Biochemist: The target is an HMA domain-containing protein from Betaproteobacteria, possibly just one domain of it, and the design is an 84-residue minibinder.

Target sequence: MPPTHAPSTTPRPSAASIQHITLERDCQGCTSILRLELPRGGPAMAHQIGKARHRTADSSASAPLPAAEFEALAQALVAAGFFSMADVYQDESLADGAWATVTVRHAGGTHSVFRREDAGPEALKALEAALDALQARLHFVPVQR

Starting design: SEKEIKKLKKELKKLKKELKKLYEKLKKEEAKNGKASSKLKAKFAAALAKFILIFGPLQKYIDDPEVIKELIEFQDKMYEEAQQ

The predicted pose of the binder on its target:
């Protein structure tokens, strides 16, 4: 029996390599898609993306993004094992409800995780809740266009 | 706000206690079996992610530098365990 020296363990992205974090939320019956975009170095962007069938307009807002907030999210993503999560978590018997997608861009690429309703790891739900909380405490001002 | 900061400090203390318990369980399972169960690892990962997310931004509202140092060292130790 060979020792436990598997072919190289794929290095996980480091927190420092994380460049951009996005949370997108939508639901059955929602008139807009909500997107929070967090680039390293800021600013944070909050978008409301309208849907033609509801005649909702696009809107955007920006806020300063403290470096400490981004760094905590980046470290939490690594600690949670985000980059080892599946692409999709859903109960196939549920076609409606609410869903969220977390997308993280890092030096080596991009990983996106879609989650519907209560499916998925507790760590992913905690990350999403933290993003919601961050959005609520940042000082967003509308972007004029 | 001061109320919000107090609430977050309480939650951080709660998470630290939970992480200590989970860490000890992880170490016992690793010693016995060479690895910890996936369920235990998932609970640890979730608790650690929550801790990191609260502690990072809260640091500037903690006055005692020895408390900050203790929490940083604790977080680093937990983070190292999560990397295994």
């Amino acid at each position: 029996m060979p020792p436990t020296h598997a072919p190289s363990t794929t290095p996980r992205p480091s927190a420092a390599s994380i460049q951009h974090i996005t949370l997108e939320r939508d639901c059955q019956g929602c008139t807009s898609i909500l997107r929070l975009e967090l680039p390293r170095g800021g600013p944070a962007m909050a978008h409301q993306i309208g849907k033609a069938r509801h005649r909702t307009a696009d809107s955007s807002a920006s806020a300063p993004l403290p470096a400490a907030e981004f760094e905590a999210l980046a470290q939490a993503l690594v600690a949670a094992g985000f980059f080892s999560m599946a692409d999709v978590y859903q109960d196939e018997s549920l076609a409606d409800g609410a869903w969220a997608t977390v997308t993280v861009r890092h030096a080596g690429g991009t990983h996106s995780v879609f989650r519907r309703e209560d499916a998925g790891p507790e760590a992913l739900k905690a990350l999403e809740a933290a993003l919601d909380a961050l959005q609520a405490r940042l000082h967003f001002v509308p972007v004029q266009r | 706000s001061e109320k919000e900061i107090k609430k977050l400090k309480k939650e951080l203390k709660k998470l630290k206690k939970e992480l200590k318990k989970l860490y000890e369980k992880l170490k016992k399972e690793e010693a016995k079996n060479g690895k910890a169960s996936s369920k235990l690892k998932a609970k640890f990962a979730a608790a650690l992610a929550k801790f990191i997310l609260i502690f990072g931004p809260l640091q500037k509202y903690i006055d005692d530098p020895e408390v900050i140092k203790e929490l940083i060292e604790f977080q680093d130790k937990m983070y190292e365990e999560a990397q295994q």

What does the site look like?

Structural biologist: It is a mostly helical surface, rich in alanine. The binder's second helix lies against target Ala72, Ala76, Ala79 and Ala80 on one side and Ala123, Ala126 and Ala130 on the other, while its third helix reaches target Gln75, Val78 and Ala79. Nothing here is measured; structures and binding effects alike are computed predictions.

Biochemist: Each trial builds on the best design so far, the incumbent. What does the first mutation, Asp63Glu, do?

Structural biologist: Asp63 sits in a binder loop without steady target contact. The modelled interaction is about unchanged, so the starting design stays. Glutamate keeps the charge and finds no partner either.

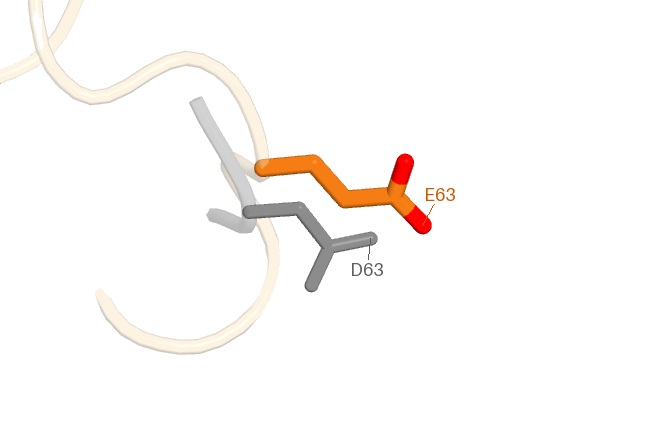
Asp63Glu, with the old side chain gray and the new one orange; target residues, blue in close-ups, are too distant to appear here. Here and below, any dashes link polar atoms that lie close in one sampled model; only those that persist from model to model count as bonds in the text.

Biochemist: What about Ala49Val?

Structural biologist: Ala49, on the binder's second helix, only grazes target Ala76 and Ala80. The modelled interaction gets much stronger, and this becomes the incumbent. Valine packs against both alanines and target Leu127, while binder Leu53 gains target Ala72. The two added methyl groups probably fill a hydrophobic hollow that alanine leaves empty.

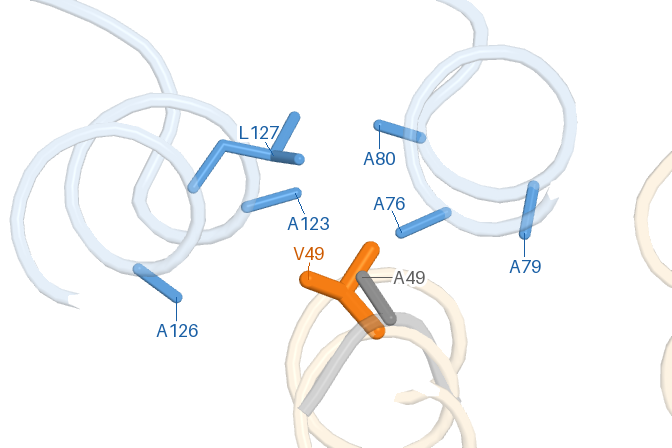
Ala49Val among target Ala76, Ala80 and Leu127.

Biochemist: And Tyr79Leu, on the third helix?

Structural biologist: Binder Tyr79 rests on target Gln75, Val78 and Ala79. The modelled interaction holds level, and tyrosine stays. Leucine touches only Ala79, which suggests that the ring's wider coverage adds little.

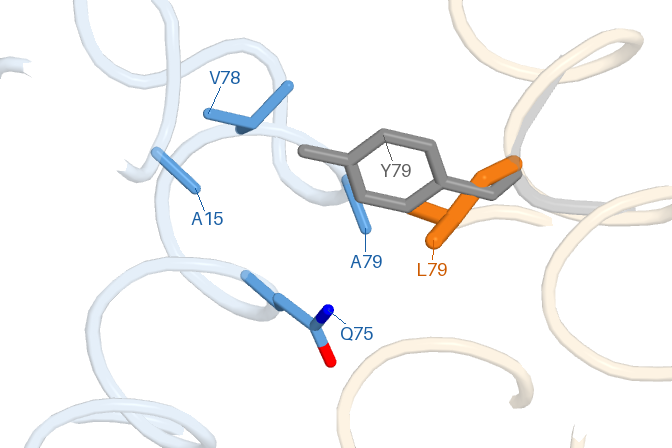
Tyr79Leu beside target Gln75, Val78 and Ala79.

Biochemist: How does Leu48Tyr fare?

Structural biologist: Binder Leu48 leans against target Ala79. With tyrosine the modelled interaction gets much weaker, so leucine remains. Tyrosine hydrogen-bonds to the Ala79 backbone and touches Ala79 and Ala80, but the binder shifts. Despite some new contacts, its Ala46 loses target Glu122 and Ala123, and its Val49 loses target Ala76. The ring seems too bulky to let the helix sit as before.

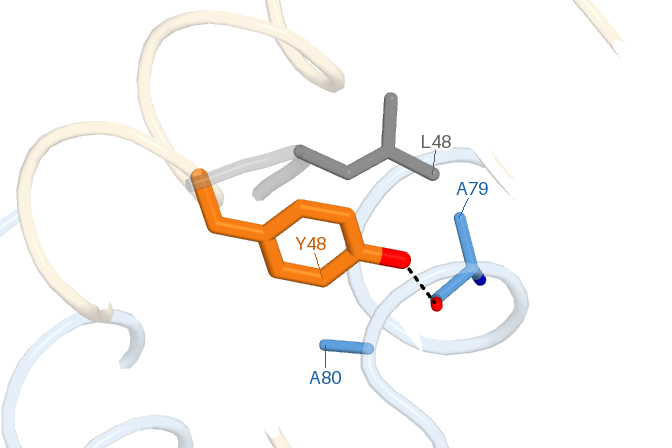
Leu48Tyr with target Ala79 and Ala80.

Biochemist: What happens with Val49Ile?

Structural biologist: Binder Val49 nestles among target Ala76, Ala80 and Leu127. The modelled interaction becomes far weaker, and valine is kept. Isoleucine holds both alanines but trades Leu127 for target Ala123, while binder Ala46 and Lys50 lose packing. One extra carbon apparently overfills the hollow.

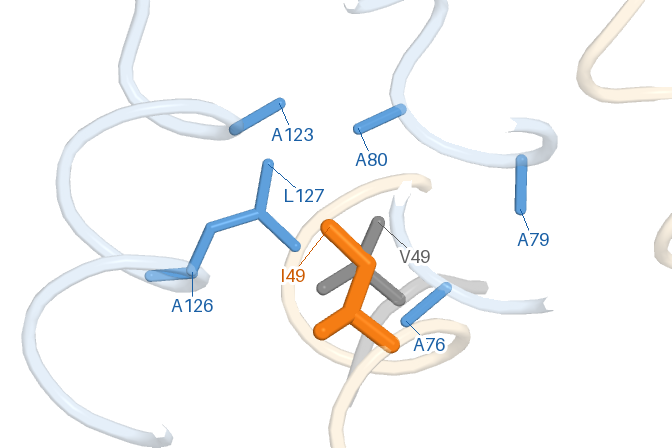
Val49Ile among target Ala76, Ala80, Ala123 and Leu127.

Biochemist: And Val49Glu at the same position?

Structural biologist: It replaces the same valine against target Ala76, Ala80 and Leu127. The modelled interaction is again much weaker, so the incumbent stands. The binder adopts a different pose, with Glu49 against target Ala95. Burying a carboxylate in the original nonpolar hollow would probably cost too much, since it must shed water without gaining a charged partner.

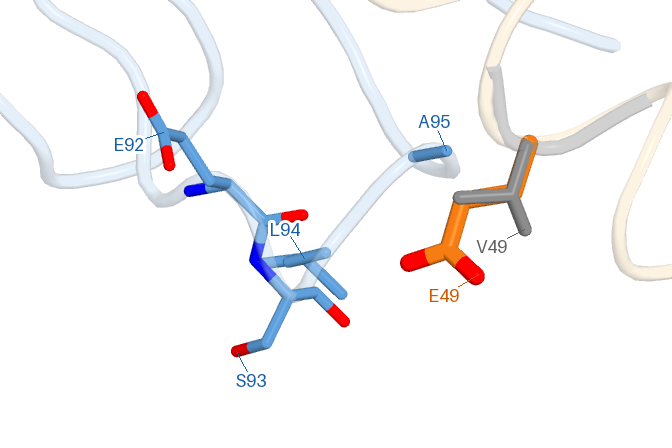
Val49Glu near target Glu92, Ser93, Leu94 and Ala95, with the old binder laid onto the variant's pose.

Biochemist: What does Gln75Thr do in the binder?

Structural biologist: This third-helix glutamine hydrogen-bonds to the target's own Gln75. The modelled interaction gets weaker, and the mutation is dropped. Threonine makes no steady contact, although binder Val49 gains target Ala126. Losing the hydrogen bond may matter in this design, and threonine also suits helices less well.

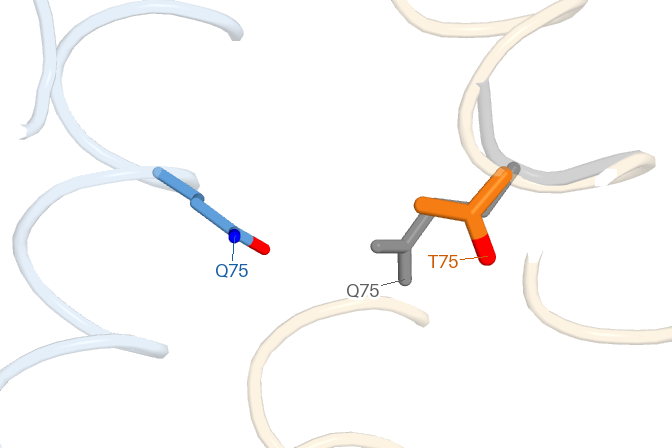
Binder Gln75Thr opposite target Gln75.

Biochemist: How about Pro57Gln?

Structural biologist: Pro57, late in the binder's second helix, touches target Glu69. Glutamine makes the modelled interaction stronger and is carried forward. It lies against target Arg137 and hydrogen-bonds to it. That polar link is the likely gain, though removing a proline may also ease the helix.

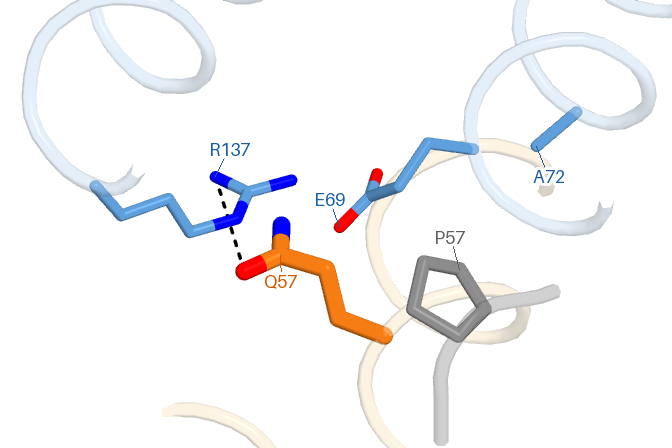
Pro57Gln with target Glu69, Ala72 and Arg137.

Biochemist: What comes of the pair Ala45Phe/Gln83Asn?

Structural biologist: Binder Ala45 brushes target Ala79, Ala80 and Ala123, while binder Gln83 touches target Val78 and has a backbone hydrogen bond with target Arg12. The modelled interaction gets much weaker, and neither is kept. Phenylalanine only skims Ala79 and Ala123; asparagine bonds to Arg12 but loses Val78. A poorly seated ring could be responsible, but this trial cannot separate the two.

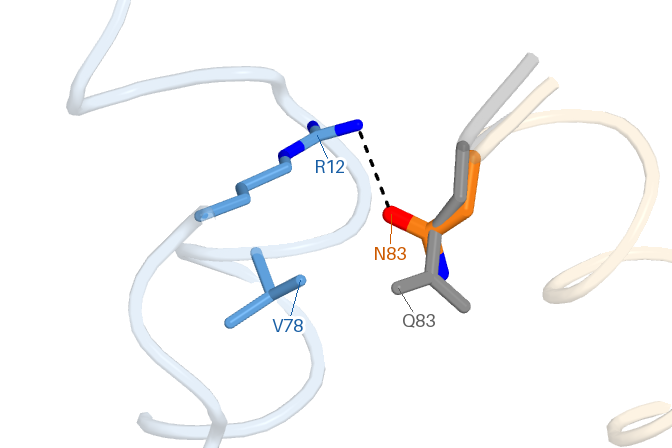
Gln83Asn with target Arg12 and Val78.

Biochemist: And Val49Leu/Ile52Asn?

Structural biologist: Binder Val49 contacts target Ala76, Ala80 and Leu127, and binder Ile52 covers target Ala72, Gln75 and Ala76. The result is a far weaker modelled interaction, and both are discarded. The binder cannot be placed reliably, so its new contacts are unknown. Reshaping one central hydrophobic residue while making another polar plausibly spoils the fit, with neither isolated as the cause.

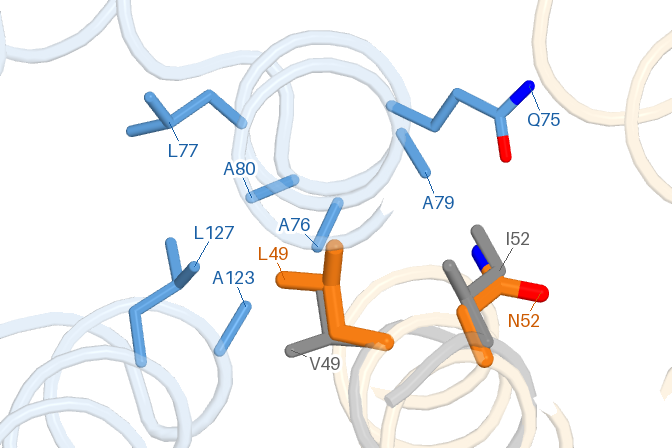
Val49Leu/Ile52Asn laid onto the earlier design's pose, near target Gln75, Ala76, Ala80 and Leu127.

Biochemist: What about Asp76Ala?

Structural biologist: Asp76, on the binder's third helix, has no lasting contact with the target. The modelled interaction stays much the same, and so aspartate remains. Alanine makes no contact either, so the charge appears incidental to the interface.

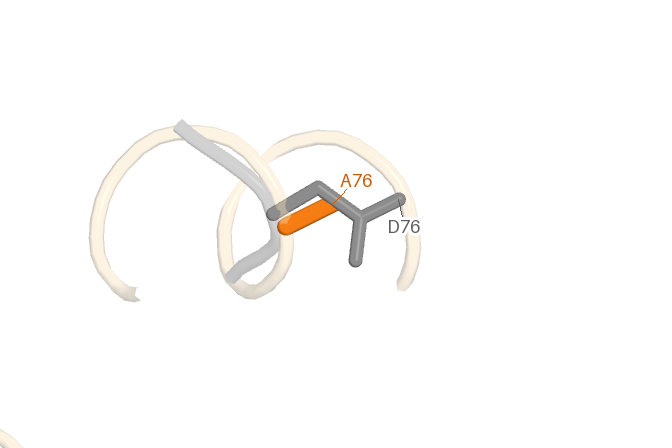
Binder Asp76Ala, with no target residue near enough to draw.

Biochemist: How does Leu53Ile/Gly56Ser turn out?

Structural biologist: On the second helix, binder Leu53 meets target Ala72, Leu73, Ala76 and Ala130, while Gly56 has no steady partner. The modelled interaction gets stronger, and both join the incumbent. Isoleucine keeps the same partners and serine grazes Ala72. Binder Ala45 also settles against target Ala80, and binder Val49 against target Ala126. Isoleucine's shape or the loss of a flexible glycine might seat the helix better; either could contribute.

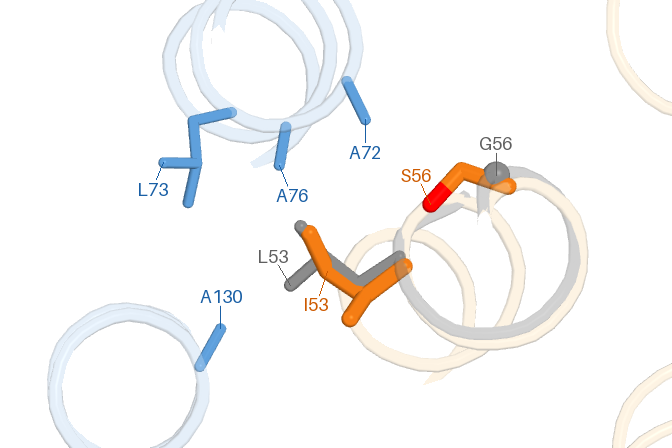
Leu53Ile/Gly56Ser with target Ala72, Leu73, Ala76 and Ala130.

Biochemist: What does Ala46Val do?

Structural biologist: Binder Ala46 sits against target Glu122 and Ala123. There is no real change in the modelled interaction, so alanine stays. Valine keeps both partners, but binder Ala45, Val49 and Lys50 lose some packing. The added bulk seems to be tolerated without filling any useful space.

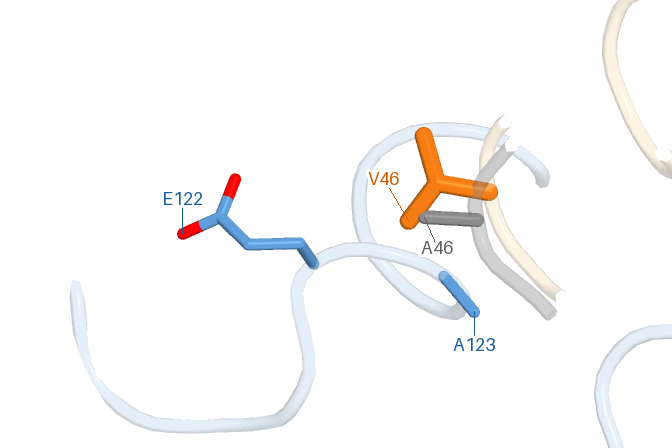
Ala46Val beside target Glu122 and Ala123.

Biochemist: And Leu26Val/Ala42Thr/Ala45Gln together?

Structural biologist: Binder Leu26, on the first helix, and Ala42, on the second, lack steady target contacts; Ala45 touches target Ala80. The modelled interaction grows stronger, and all three are carried forward. Thr42 meets target Pro121 and hydrogen-bonds to the backbone of Glu122 and Ala123. Gln45 spans target Ala79 and Ala80, while Val26 remains out of contact. Binder Ala82 gains target Ala79, though binder Ala46, Lys50 and Ile53 lose some packing. A hydroxyl satisfying exposed backbone near the start of a target helix is an appealing explanation, but no mutation can take sole credit.

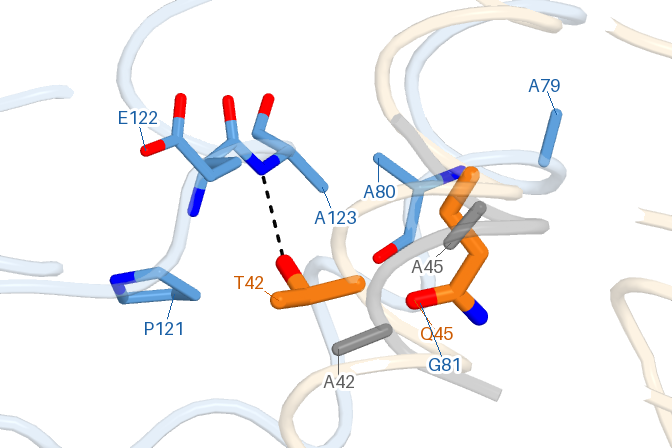
Ala42Thr/Ala45Gln with target Ala79, Ala80, Pro121, Glu122 and Ala123.

Biochemist: What happens with Gln45Met?

Structural biologist: Binder Gln45 lies across target Ala79 and Ala80. Methionine makes the modelled interaction much weaker, so glutamine stays. It keeps only Ala80, while binder Ala46 regains target Ala123. These small changes hardly explain so large a drop. Perhaps a long side chain here needs a polar tip that can face water.

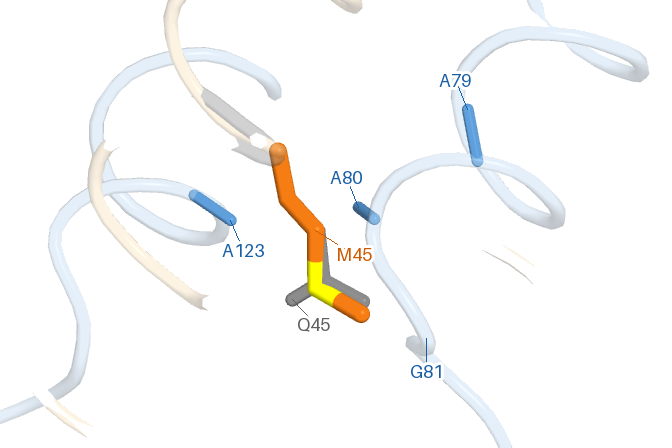
Gln45Met near target Ala79, Ala80, Gly81 and Ala123.

Biochemist: How about Gln75Met/Tyr79Asn?

Structural biologist: Binder Gln75 now only brushes target Gln75, while binder Tyr79 still covers target Gln75, Val78 and Ala79. The modelled interaction is essentially unchanged, and the incumbent stays. Methionine has no steady partner, asparagine just reaches Ala79, and binder Gln45 and Ala82 lose their packing on that alanine. The ring again looks dispensable. Position 75 may tolerate this change because its hydrogen bond is already gone, or because methionine suits a helix better than threonine does.

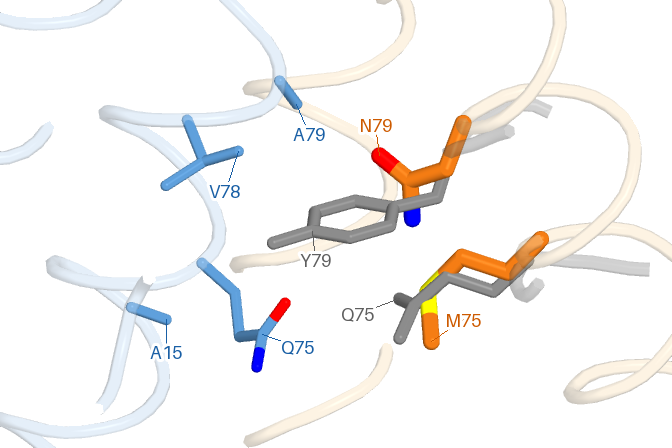
Gln75Met/Tyr79Asn facing target Gln75, Val78 and Ala79.

Biochemist: And Gln83Glu?

Structural biologist: Gln83, near the binder's end, has its backbone hydrogen bond with target Arg12 and rests on target Val78. The modelled interaction holds steady, and glutamine is retained. Glutamate preserves both contacts, presumably because they depend on backbone and shape more than charge.

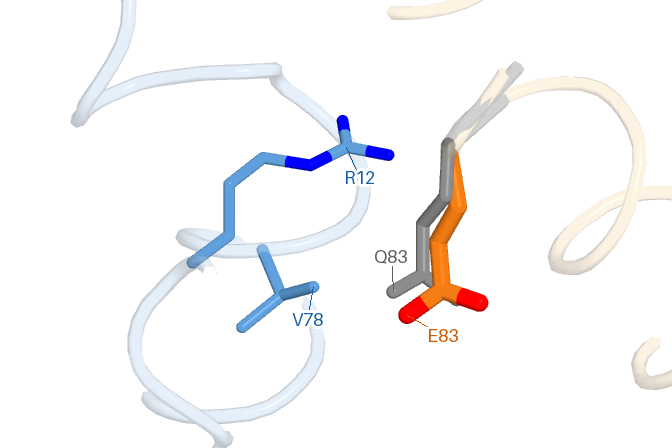
Gln83Glu with target Arg12 and Val78.

Biochemist: What does Lys43Ser/Gln45Met/Tyr79Asn do?

Structural biologist: Binder Lys43 grazes target Glu122, Gln45 covers target Ala79 and Ala80, and Tyr79 meets target Gln75, Val78 and Ala79. The modelled interaction gets much weaker, and none is kept. Serine hydrogen-bonds to Glu122, methionine holds only Ala80, and asparagine skims Ala79. Farther off, binder Gln57 loses its hydrogen bond to target Arg137. Methionine is the main suspect, since it causes a large predicted loss alone.

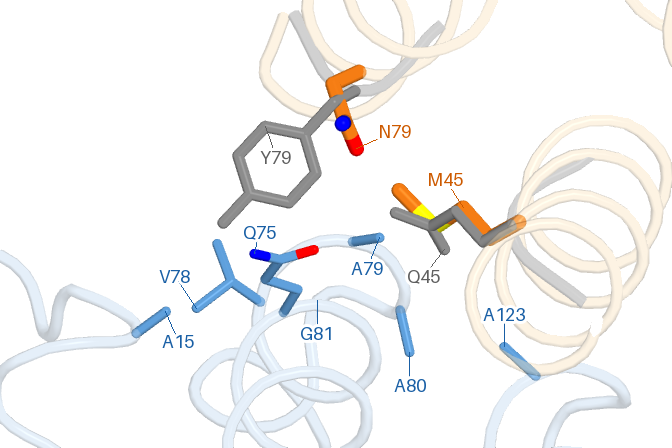
Gln45Met/Tyr79Asn with target Gln75, Val78, Ala79 and Ala80.

Biochemist: Which design is best overall?

Structural biologist: The one carrying Leu26Val/Ala42Thr/Ala45Gln/Ala49Val/Leu53Ile/Gly56Ser/Pro57Gln. Its modelled interaction is much stronger than the starting design's, and its interface is predicted with confidence.

Final design: SEKEIKKLKKELKKLKKELKKLYEKVKKEEAKNGKASSKLKTKFQAALVKFIIIFSQLQKYIDDPEVIKELIEFQDKMYEEAQQ

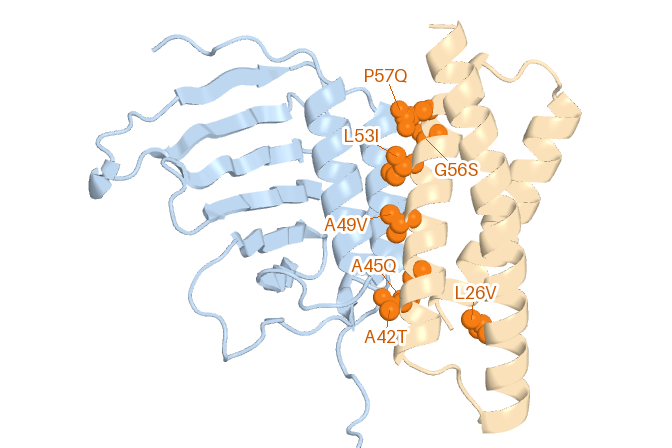
The final complex, with the target pale blue, the binder pale orange and side chains that differ from the start as orange spheres.

Biochemist: So what does this target want from a binder?

Structural biologist: The predictions favor a helix that lays moderately sized aliphatic side chains on the target's alanine-rich surface. Binder Val49 is the clearest case: alanine seems too small, isoleucine too large and glutamate too polar. Leu48, Ile52 and Ile53 complete that hydrophobic face, and alanine suffices at 46.

Around it they favor polar binder residues: Gln57 reaching target Arg137, Thr42 meeting the target backbone at Glu122 and Ala123, and Gln45 over target Ala79 and Ala80, though the last two arrive together. On the third helix, binder position 79 tolerates smaller residues, and 83 accepts glutamine or glutamate.

They disfavor tyrosine at binder position 48, methionine at 45 and threonine at 75. Phenylalanine at 45 and asparagine at 52 are also suspect, but appear only in combinations. On this surface, a close fit is predicted to count for more than added bulk.